Mutating a nanobody against a bacterial HNH endonuclease

Target, HNH endonuclease: MKPPICELCGEDFRHEWNGEEAGGGLVQFADYRPLPSGRMGHPEGLAFFCSRHLIEARSLHTLTLSEALQRMQN

Starting nanobody, numbered sequentially like the target: QVQLQESGGGLVQAGGSLRLSCAASGRTSDIEATGWFRQAPGKEREFVAAVDRFYQLTYYADSVKGRFTISRDNAKNTVFLQMNSLKPEDTAVYYCAGSRSDDHEATDRNFDYWGKGTQVTVSS

Modelled complex:
């Protein structure tokens, strides 16, 4: 899994992350693809967003990850 | 040094439930994923379940999916394995294991730290 670094703005939560209390969270997008059985790692279409960007990112979950990022940069 | 201590093993009837705990101590910041393996007599040690350090994303062997739930208490550096609908074929020594990476195949050679194991026996 990629560390908890905001996909949009790069804010780094690695030292502060302990779940809900750290703020931010994961969002599954339309291109989400679970890993094969027996594989651990970071699935496609899954990204972490800081608390400032999380609500907007979740509202775009029906887009692919790259489409959502383009929308949020506007 | 990392130490892993399992608890919660025992004897249970088929269809019953059991909850295993794994407490981690020492340099726990080295652990990126924690999981459970099991070994029945005469068999290779096999993967059961794992959870990553940051997001609590879970991974399960197909044989336990839907029956077992792994979870993590970050405040206590403890990982749990809730085992429901137990079958005699679940009888094994269960090992807690820690990995310095969460990006690999879920095989025992990819896990770096190991507990001593706890016996789970499921009677018919």
């Amino acid at each position: 899994m990629k560390p908890p670094i905001c996909e949009l703005c790069g804010e780094d939560f690695r030292h502060e992350w302990n779940g809900e209390e750290a703020g931010g969270g994961l969002v599954q997008f339309a291109d989400y693809r679970p890993l094969p059985s027996g594989r651990m790692g970071h699935p496609e279409g899954l990204a972490f967003f800081c608390s400032r960007h999380l609500i907007e990112a979740r509202s775009l979950h029906t887009l692919t990850l790259s489409e959502a990022l383009q929308r949020m940069q506007n | 040094q990392v130490q892993l201590q399992e608890s919660g093993g025992g004897l249970v009837q088929a269809g019953g439930s059991l909850r295993l705990s794994c407490a981690a101590s020492g340099r726990t910041s080295d652990i990126e994923a924690t999981g459970w393996f099991r070994q029945a007599p005469g068999k290779e040690r096999e993967f059961v379940a794992a959870v990553d350090r940051f997001y609590q994303l879970t991974y399960y062997a197909d044989s336990v999916k839907g029956r077992f739930t792994i979870s993590r208490d970050n405040a206590k550096n403890t990982v749990f394995l809730q085992m429901n609908s137990l079958k005699p074929e679940d009888t094994a020594v269960y090992y807690c294991a820690g990995s310095r990476s969460d990006d690999h195949e879920a095989t025992d050679r990819n896990f770096d730290y190991w507990g001593k194991g706890t016996q789970v026996t499921v009677s018919s």

All structures and effects described here are model-based predictions, and none has been tested experimentally.

The first mutant carried Y55G and F111L, and its predicted affinity fell sharply. No reliable complex emerged. In the starting template, CDR2 residue Y55 had lain against target M1, K2, P4, W17, L26 and F48 and hydrogen-bonded to the backbone of K2 and P3, while F111 in CDR3 had touched target M40. Glycine has no side chain to fill the tyrosine's place, a likely cause, although F111L may have contributed.

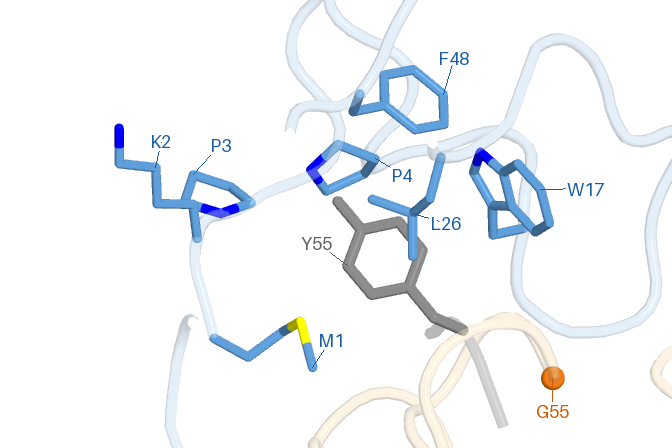
Y55G beside target M1, K2, P3, P4, W17, L26 and F48, with the old side chain in gray, the new in orange and target residues in blue. These views use one predicted model apiece and draw its polar contacts as dashes; a bond that most other predictions lack is treated as absent in the text.

L57R with D103L and F111M was predicted to bind more weakly than the template. In CDR2, R57 kept the leucine's contact with target M1 but lost L26. In CDR3, L103 could not form the aspartate's salt bridge to target R39, and M111 lost steady contact with M40. Hydrogen bonds gained elsewhere apparently did not compensate.

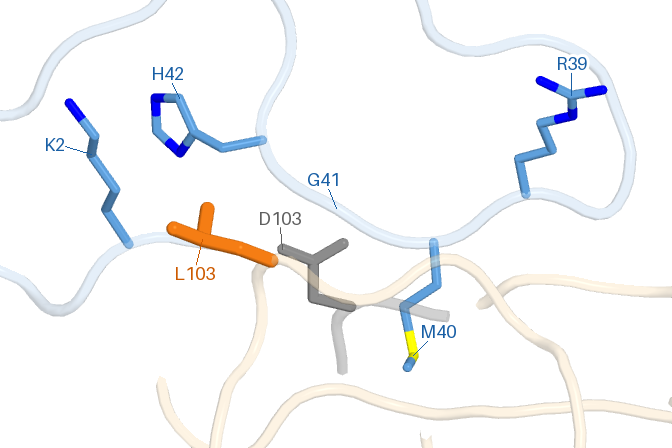
D103L with target K2, R39, M40, G41 and H42.

Next came E32A, H104Y and E105D, together predicted to be deleterious. CDR1 position 32 had no steady contact either way, and position 105 stayed marginal. H104 had hydrogen-bonded through its backbone to target R39 and M40, whereas Y104 only grazed M40 and G41, suggesting that CDR3 had loosened its hold.

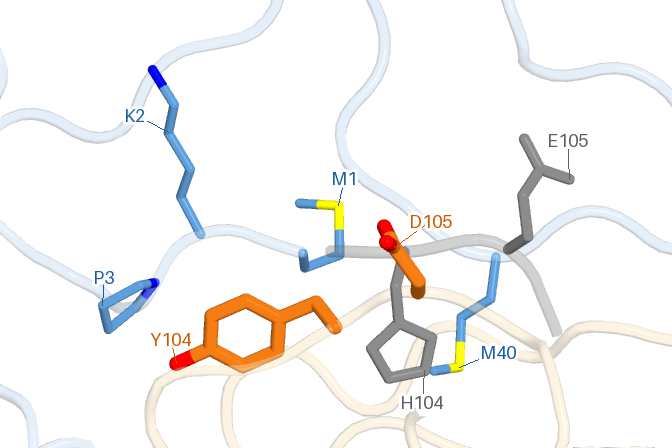
H104Y and E105D with target M1, K2, P3 and M40, the old binder superposed on the new pose.

F54Y, S101D and E105D left predicted affinity about unchanged, and the template was kept. Like the phenylalanine, Y54 in CDR2 rested on target P4, R14 and W17; it added P3 but lost a backbone hydrogen bond to W17. D105 formed a salt bridge to target R39, and position 101 stayed out of steady contact.

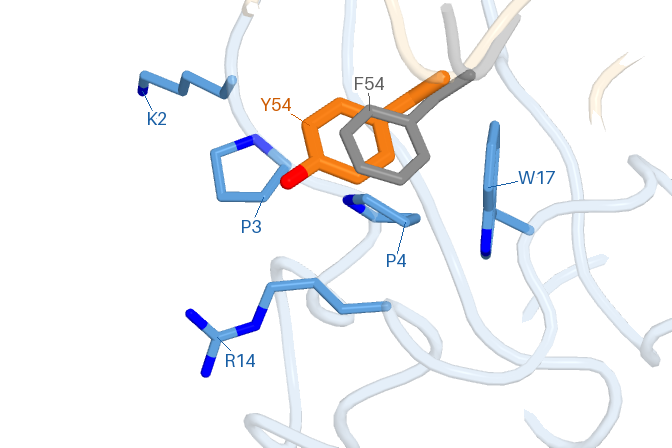
F54Y with target K2, P3, P4, R14 and W17.

Combining D30E with F54Y and E105D was predicted to be neutral, so the template stayed. CDR1 position 30 made no steady contact. This time Y54 kept the bond to target W17 and D105 merely brushed G38 and R39, so the previous mutant's salt bridge did not look like a dependable feature.

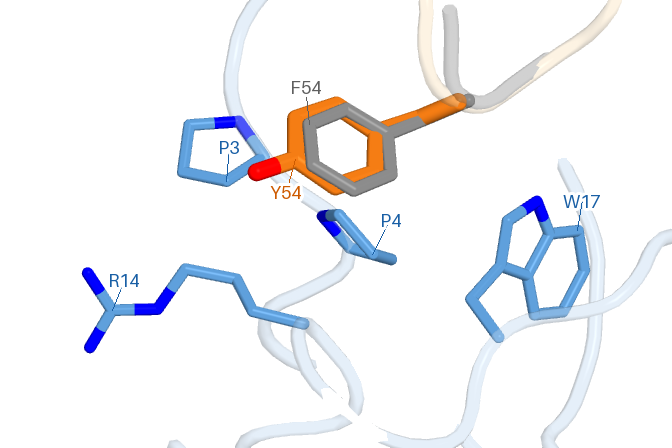
F54Y with target P3, P4, R14 and W17.

With A33I, Y55A and Y59D, predicted affinity dropped steeply, and the binder could not be placed reliably. Alanine removed the Y55 ring and hydroxyl. Aspartate replaced another CDR2 tyrosine, which had covered target M40 and hydrogen-bonded to the G41 backbone, and isoleucine added bulk in CDR1 near M40. Losing both aromatics was a plausible cause.

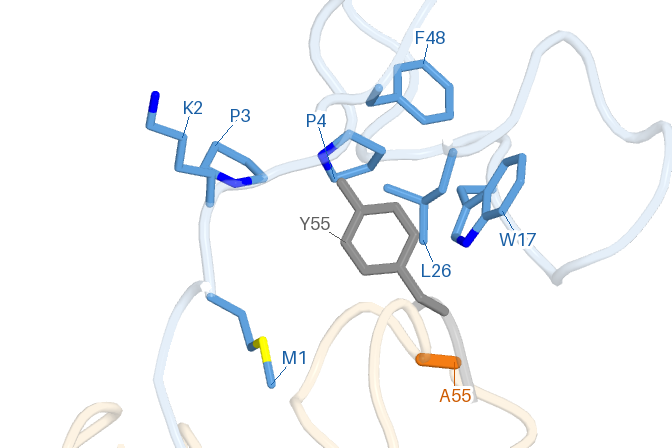
Y55A with target M1, K2, P3, P4, W17, L26 and F48.

The mutant Y55I, Y59H, D103N was predicted to bind more weakly. I55 reached only target M1 and P4 and had no polar group for the backbone of K2 and P3. H59 stayed on target M40 without the bond to G41, and N103 reduced the R39 salt bridge to a hydrogen bond. Hydrophobicity alone seemed insufficient at position 55, though the other mutations also gave something up.

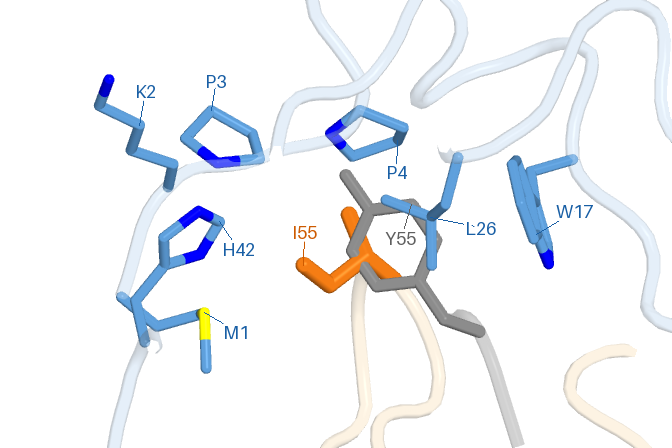
Y55I with target M1, K2, P3, P4, W17, L26 and H42.

A33Q, D103F and E105K were predicted to be strongly deleterious and gave no trustworthy complex. The CDR3 mutations removed both acids near target R39, including its salt-bridge partner, and put a positive charge there. Repulsion may have mattered, as may the larger Q33 beside target M40.

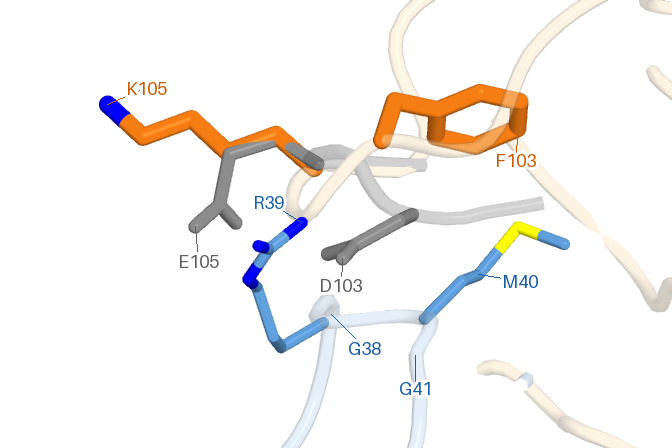
D103F and E105K with target G38, R39, M40 and G41, the mutant superposed on the template's pose.

For F54E, Y59R and D102S, predicted affinity fell a long way, leaving the binding mode uncertain. Charged side chains replaced the rings that had met target P4, R14, W17 and M40, probably a poor match for these largely nonpolar contacts. Serine also shortened CDR3 residue D102, which had hydrogen-bonded to the backbone of target M1.

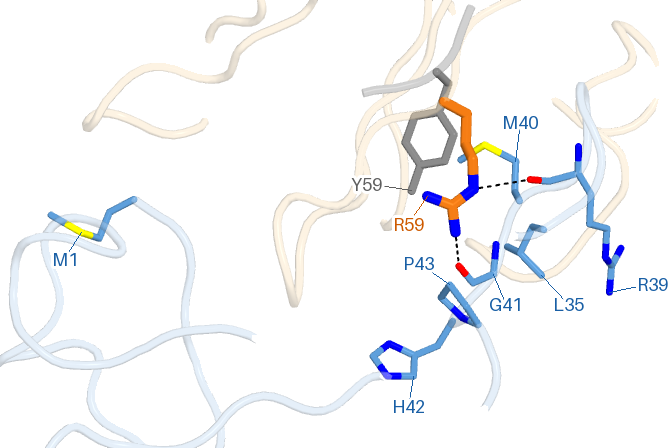
Y59R with target M1, L35, R39, M40, G41, H42 and P43.

F54W with A106L raised predicted affinity and became the template. W54 retained target P4, R14 and W17 and added P3. In CDR3, L106 kept the alanine's backbone hydrogen bond to target G38 and spread its contact from M40 to G38 and R39. Broader nonpolar coverage seemed to outweigh the loss of hydrogen bonds from binder Y59 and D62. Since Y54 had also reached P3 without a predicted gain, that contact alone was an unlikely explanation.

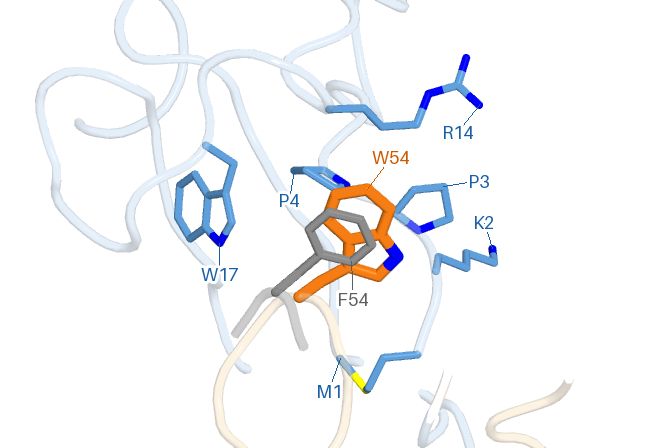
F54W with target M1, K2, P3, P4, R14 and W17.

On this template, Y55W, Y59F and D103E were predicted to be beneficial, and all were carried forward. W55 preserved the hydrogen bonds to the backbone of target K2 and P3. Its ring still touched K2 and L26 but left M1, P4, W17 and F48 for H42, L46 and A47. F59 added target L35 to M40, shedding a hydroxyl that had already lost its bond to G41. E103 traded the R39 salt bridge for a hydrogen bond to target H42. The individual contributions could not be separated.

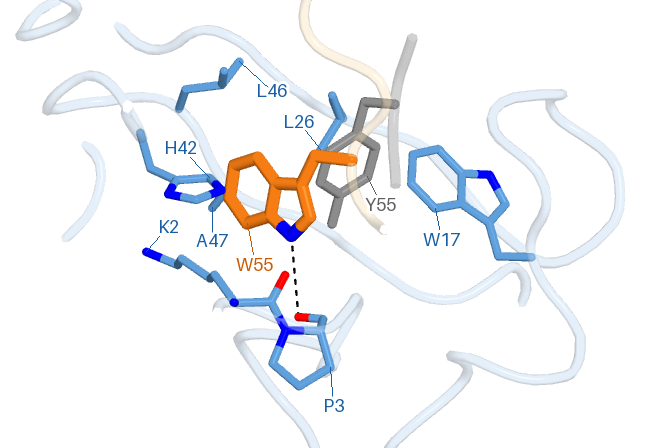
Y55W with target K2, P3, W17, L26, H42, L46 and A47.

The mutant W54F, W55Y, F59Y was predicted to bind much more weakly than the new template. These reversions restored several original contacts, including the bond from Y59 to target G41. However, position 54 lost target M1 and K2, position 55 lost L46 and A47, position 59 lost L35, and E103 no longer bonded to H42. The comparison supported the newer aromatics as a set.

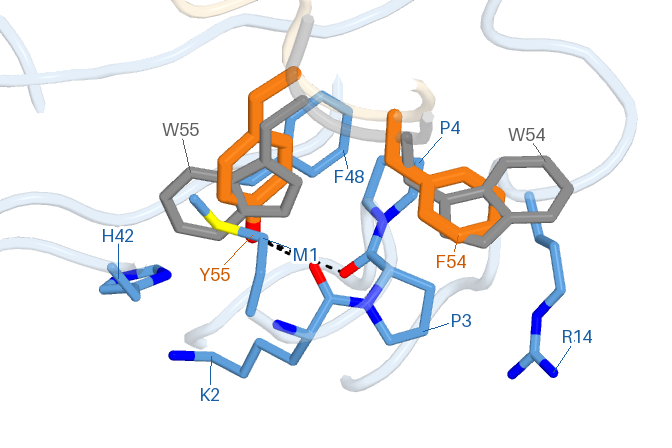
W55Y and W54F with target M1, K2, P3, P4, R14, H42 and F48.

Predicted affinity rose with D52Q, Q56L and H104D, and this mutant became the template. In CDR2, D52 had only skimmed target M40 and H42; the longer Q52 lay against H42 and hydrogen-bonded to it and to the G41 backbone. L56 exchanged a hydrogen bond to the target N18 backbone for packing against that residue. D104 kept the backbone bond to M40, and binder E105 now leaned on R39. Q52 offered the clearest explanation, but was not tested alone.

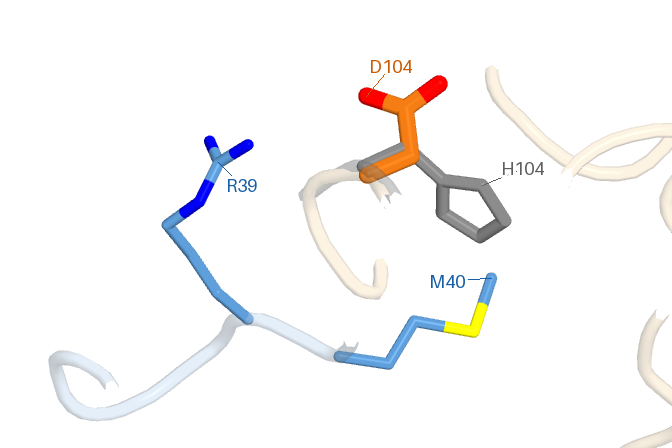
H104D with target R39 and M40.

L56I, D102E and E105D were predicted to be strongly deleterious, conservative as they were. I56 moved from target N18 to P4, L26 and F48. E102 lost the aspartate's contact with target H42 and its bond to the K2 backbone, and binder Q52 also let go of H42. D105 kept a salt bridge to R39. Side-chain length and branching apparently mattered to the arrangement around H42.

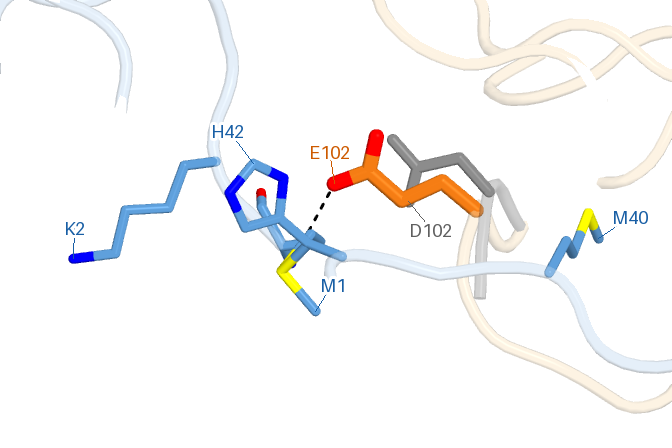
D102E with target M1, K2, M40 and H42.

Q52H, W54H and W55Y lowered predicted affinity greatly, and no dependable complex was obtained. The mutations replaced the glutamine that bonded to target G41 and H42 and shrank both tryptophans, which had covered the target's N-terminus, R14, L26, L46 and A47. Any of these changes could have unsettled CDR2.

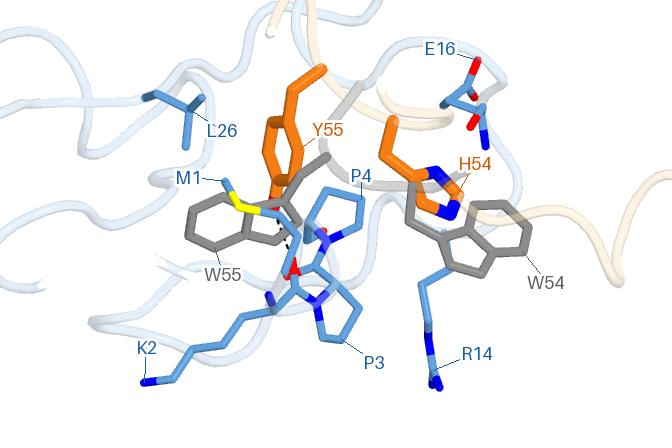
W55Y and W54H with target M1, K2, P3, P4, R14, E16 and L26.

A mutant with S99R, D102L and E105D was predicted to bind far more weakly. R99 in CDR3 gained contact with target M40, but L102 lost H42 and the hydrogen bonds to the backbone of M1 and K2, and D105 lost the R39 salt bridge. As in the D102E mutant, binder Q52 parted from H42, hinting that D102 helped organize this region.

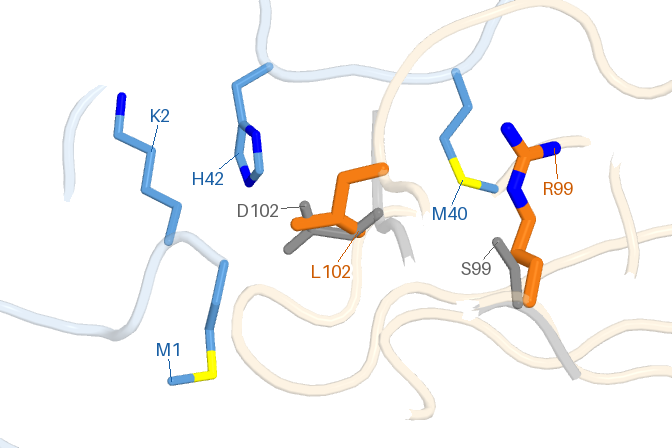
D102L and S99R with target M1, K2, M40 and H42.

L56K, L57I and E105V brought a large fall in predicted affinity, with no credible placement of the binder. Lysine put a charge where leucine had met target N18, isoleucine changed the shape presented to L26 and L46, and valine removed the salt bridge to R39. Which mattered most was unresolved.

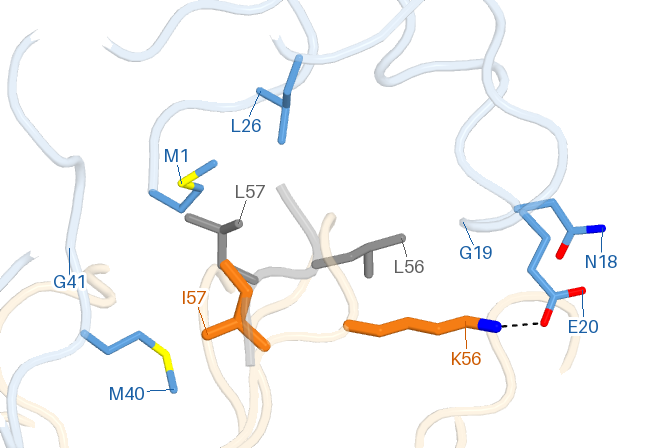
L57I and L56K with target M1, N18, G19, E20, L26, M40 and G41.

Together, E32I, E105D and L106M were predicted to be highly deleterious. I32 still touched target M1, and M106 reproduced the leucine's contacts with G38, R39 and M40. D105 lost the R39 salt bridge, and binder D102 lost its packing against M1 and H42 and its bond to K2. The contacts did not fully explain so large a drop, particularly as E105D had appeared in neutral mutants of the starting template.

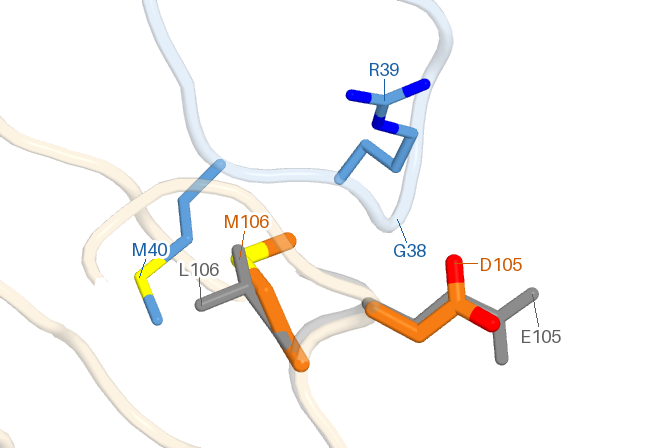
L106M and E105D with target G38, R39 and M40.

With F59Y, S101K and F111G, predicted affinity fell markedly and the complex could not be modelled with confidence. Tyrosine returned a hydroxyl to the ring beside target L35 and M40. S101 and F111 had only grazed M40, so lost contacts explained little; removing the F111 ring may instead have destabilized CDR3.

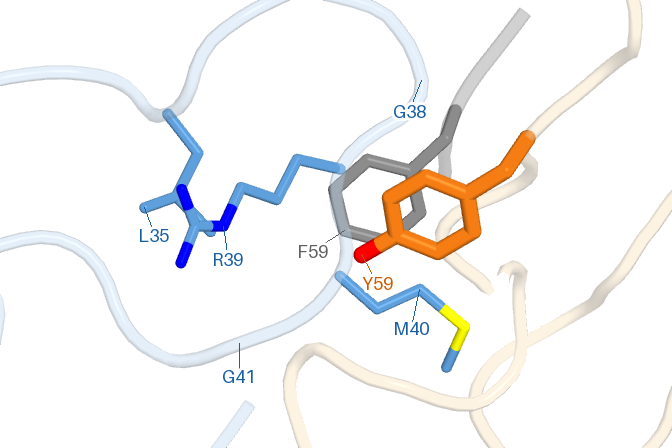
F59Y with target L35, G38, R39, M40 and G41.

The best design was therefore the template carrying D52Q, F54W, Y55W, Q56L, Y59F, D103E, H104D and A106L. It had a confidently modelled interface and was predicted to bind much more tightly than the starting nanobody.

Final sequence: QVQLQESGGGLVQAGGSLRLSCAASGRTSDIEATGWFRQAPGKEREFVAAVQRWWLLTFYADSVKGRFTISRDNAKNTVFLQMNSLKPEDTAVYYCAGSRSDEDELTDRNFDYWGKGTQVTVSS

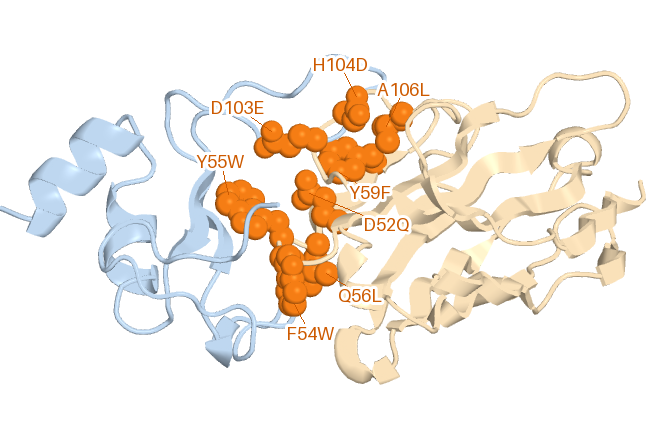
The whole final complex, with the target in pale blue, the binder in pale orange and side chains that differ from the start as orange spheres.

Overall, the predictions favored large aromatics in CDR2: tryptophan at 54 against target M1, P3 and R14, and tryptophan at 55, covering L26, H42, L46 and A47 while hydrogen-bonding to the backbone of K2 and P3. Leucines at 56 and 57 met target N18, L26 and L46. Target M40 was surrounded by nonpolar binder residues A33, F59 and L106, while the binder backbone at 104 and 106 bonded to M40 and G38.

The favored polar residues were specific in length and placement: glutamine at 52 and glutamate at 103 for target H42, aspartate at 102 for the N-terminal backbone, and glutamate at 105 for R39. The predictions argued against small or aliphatic residues at 55, charges at 54, 56, 57 or 59, nonpolar residues at 103 or 105, and replacement of D102 or F111. Because every mutant combined several mutations, these preferences remained inferences from groups of changes.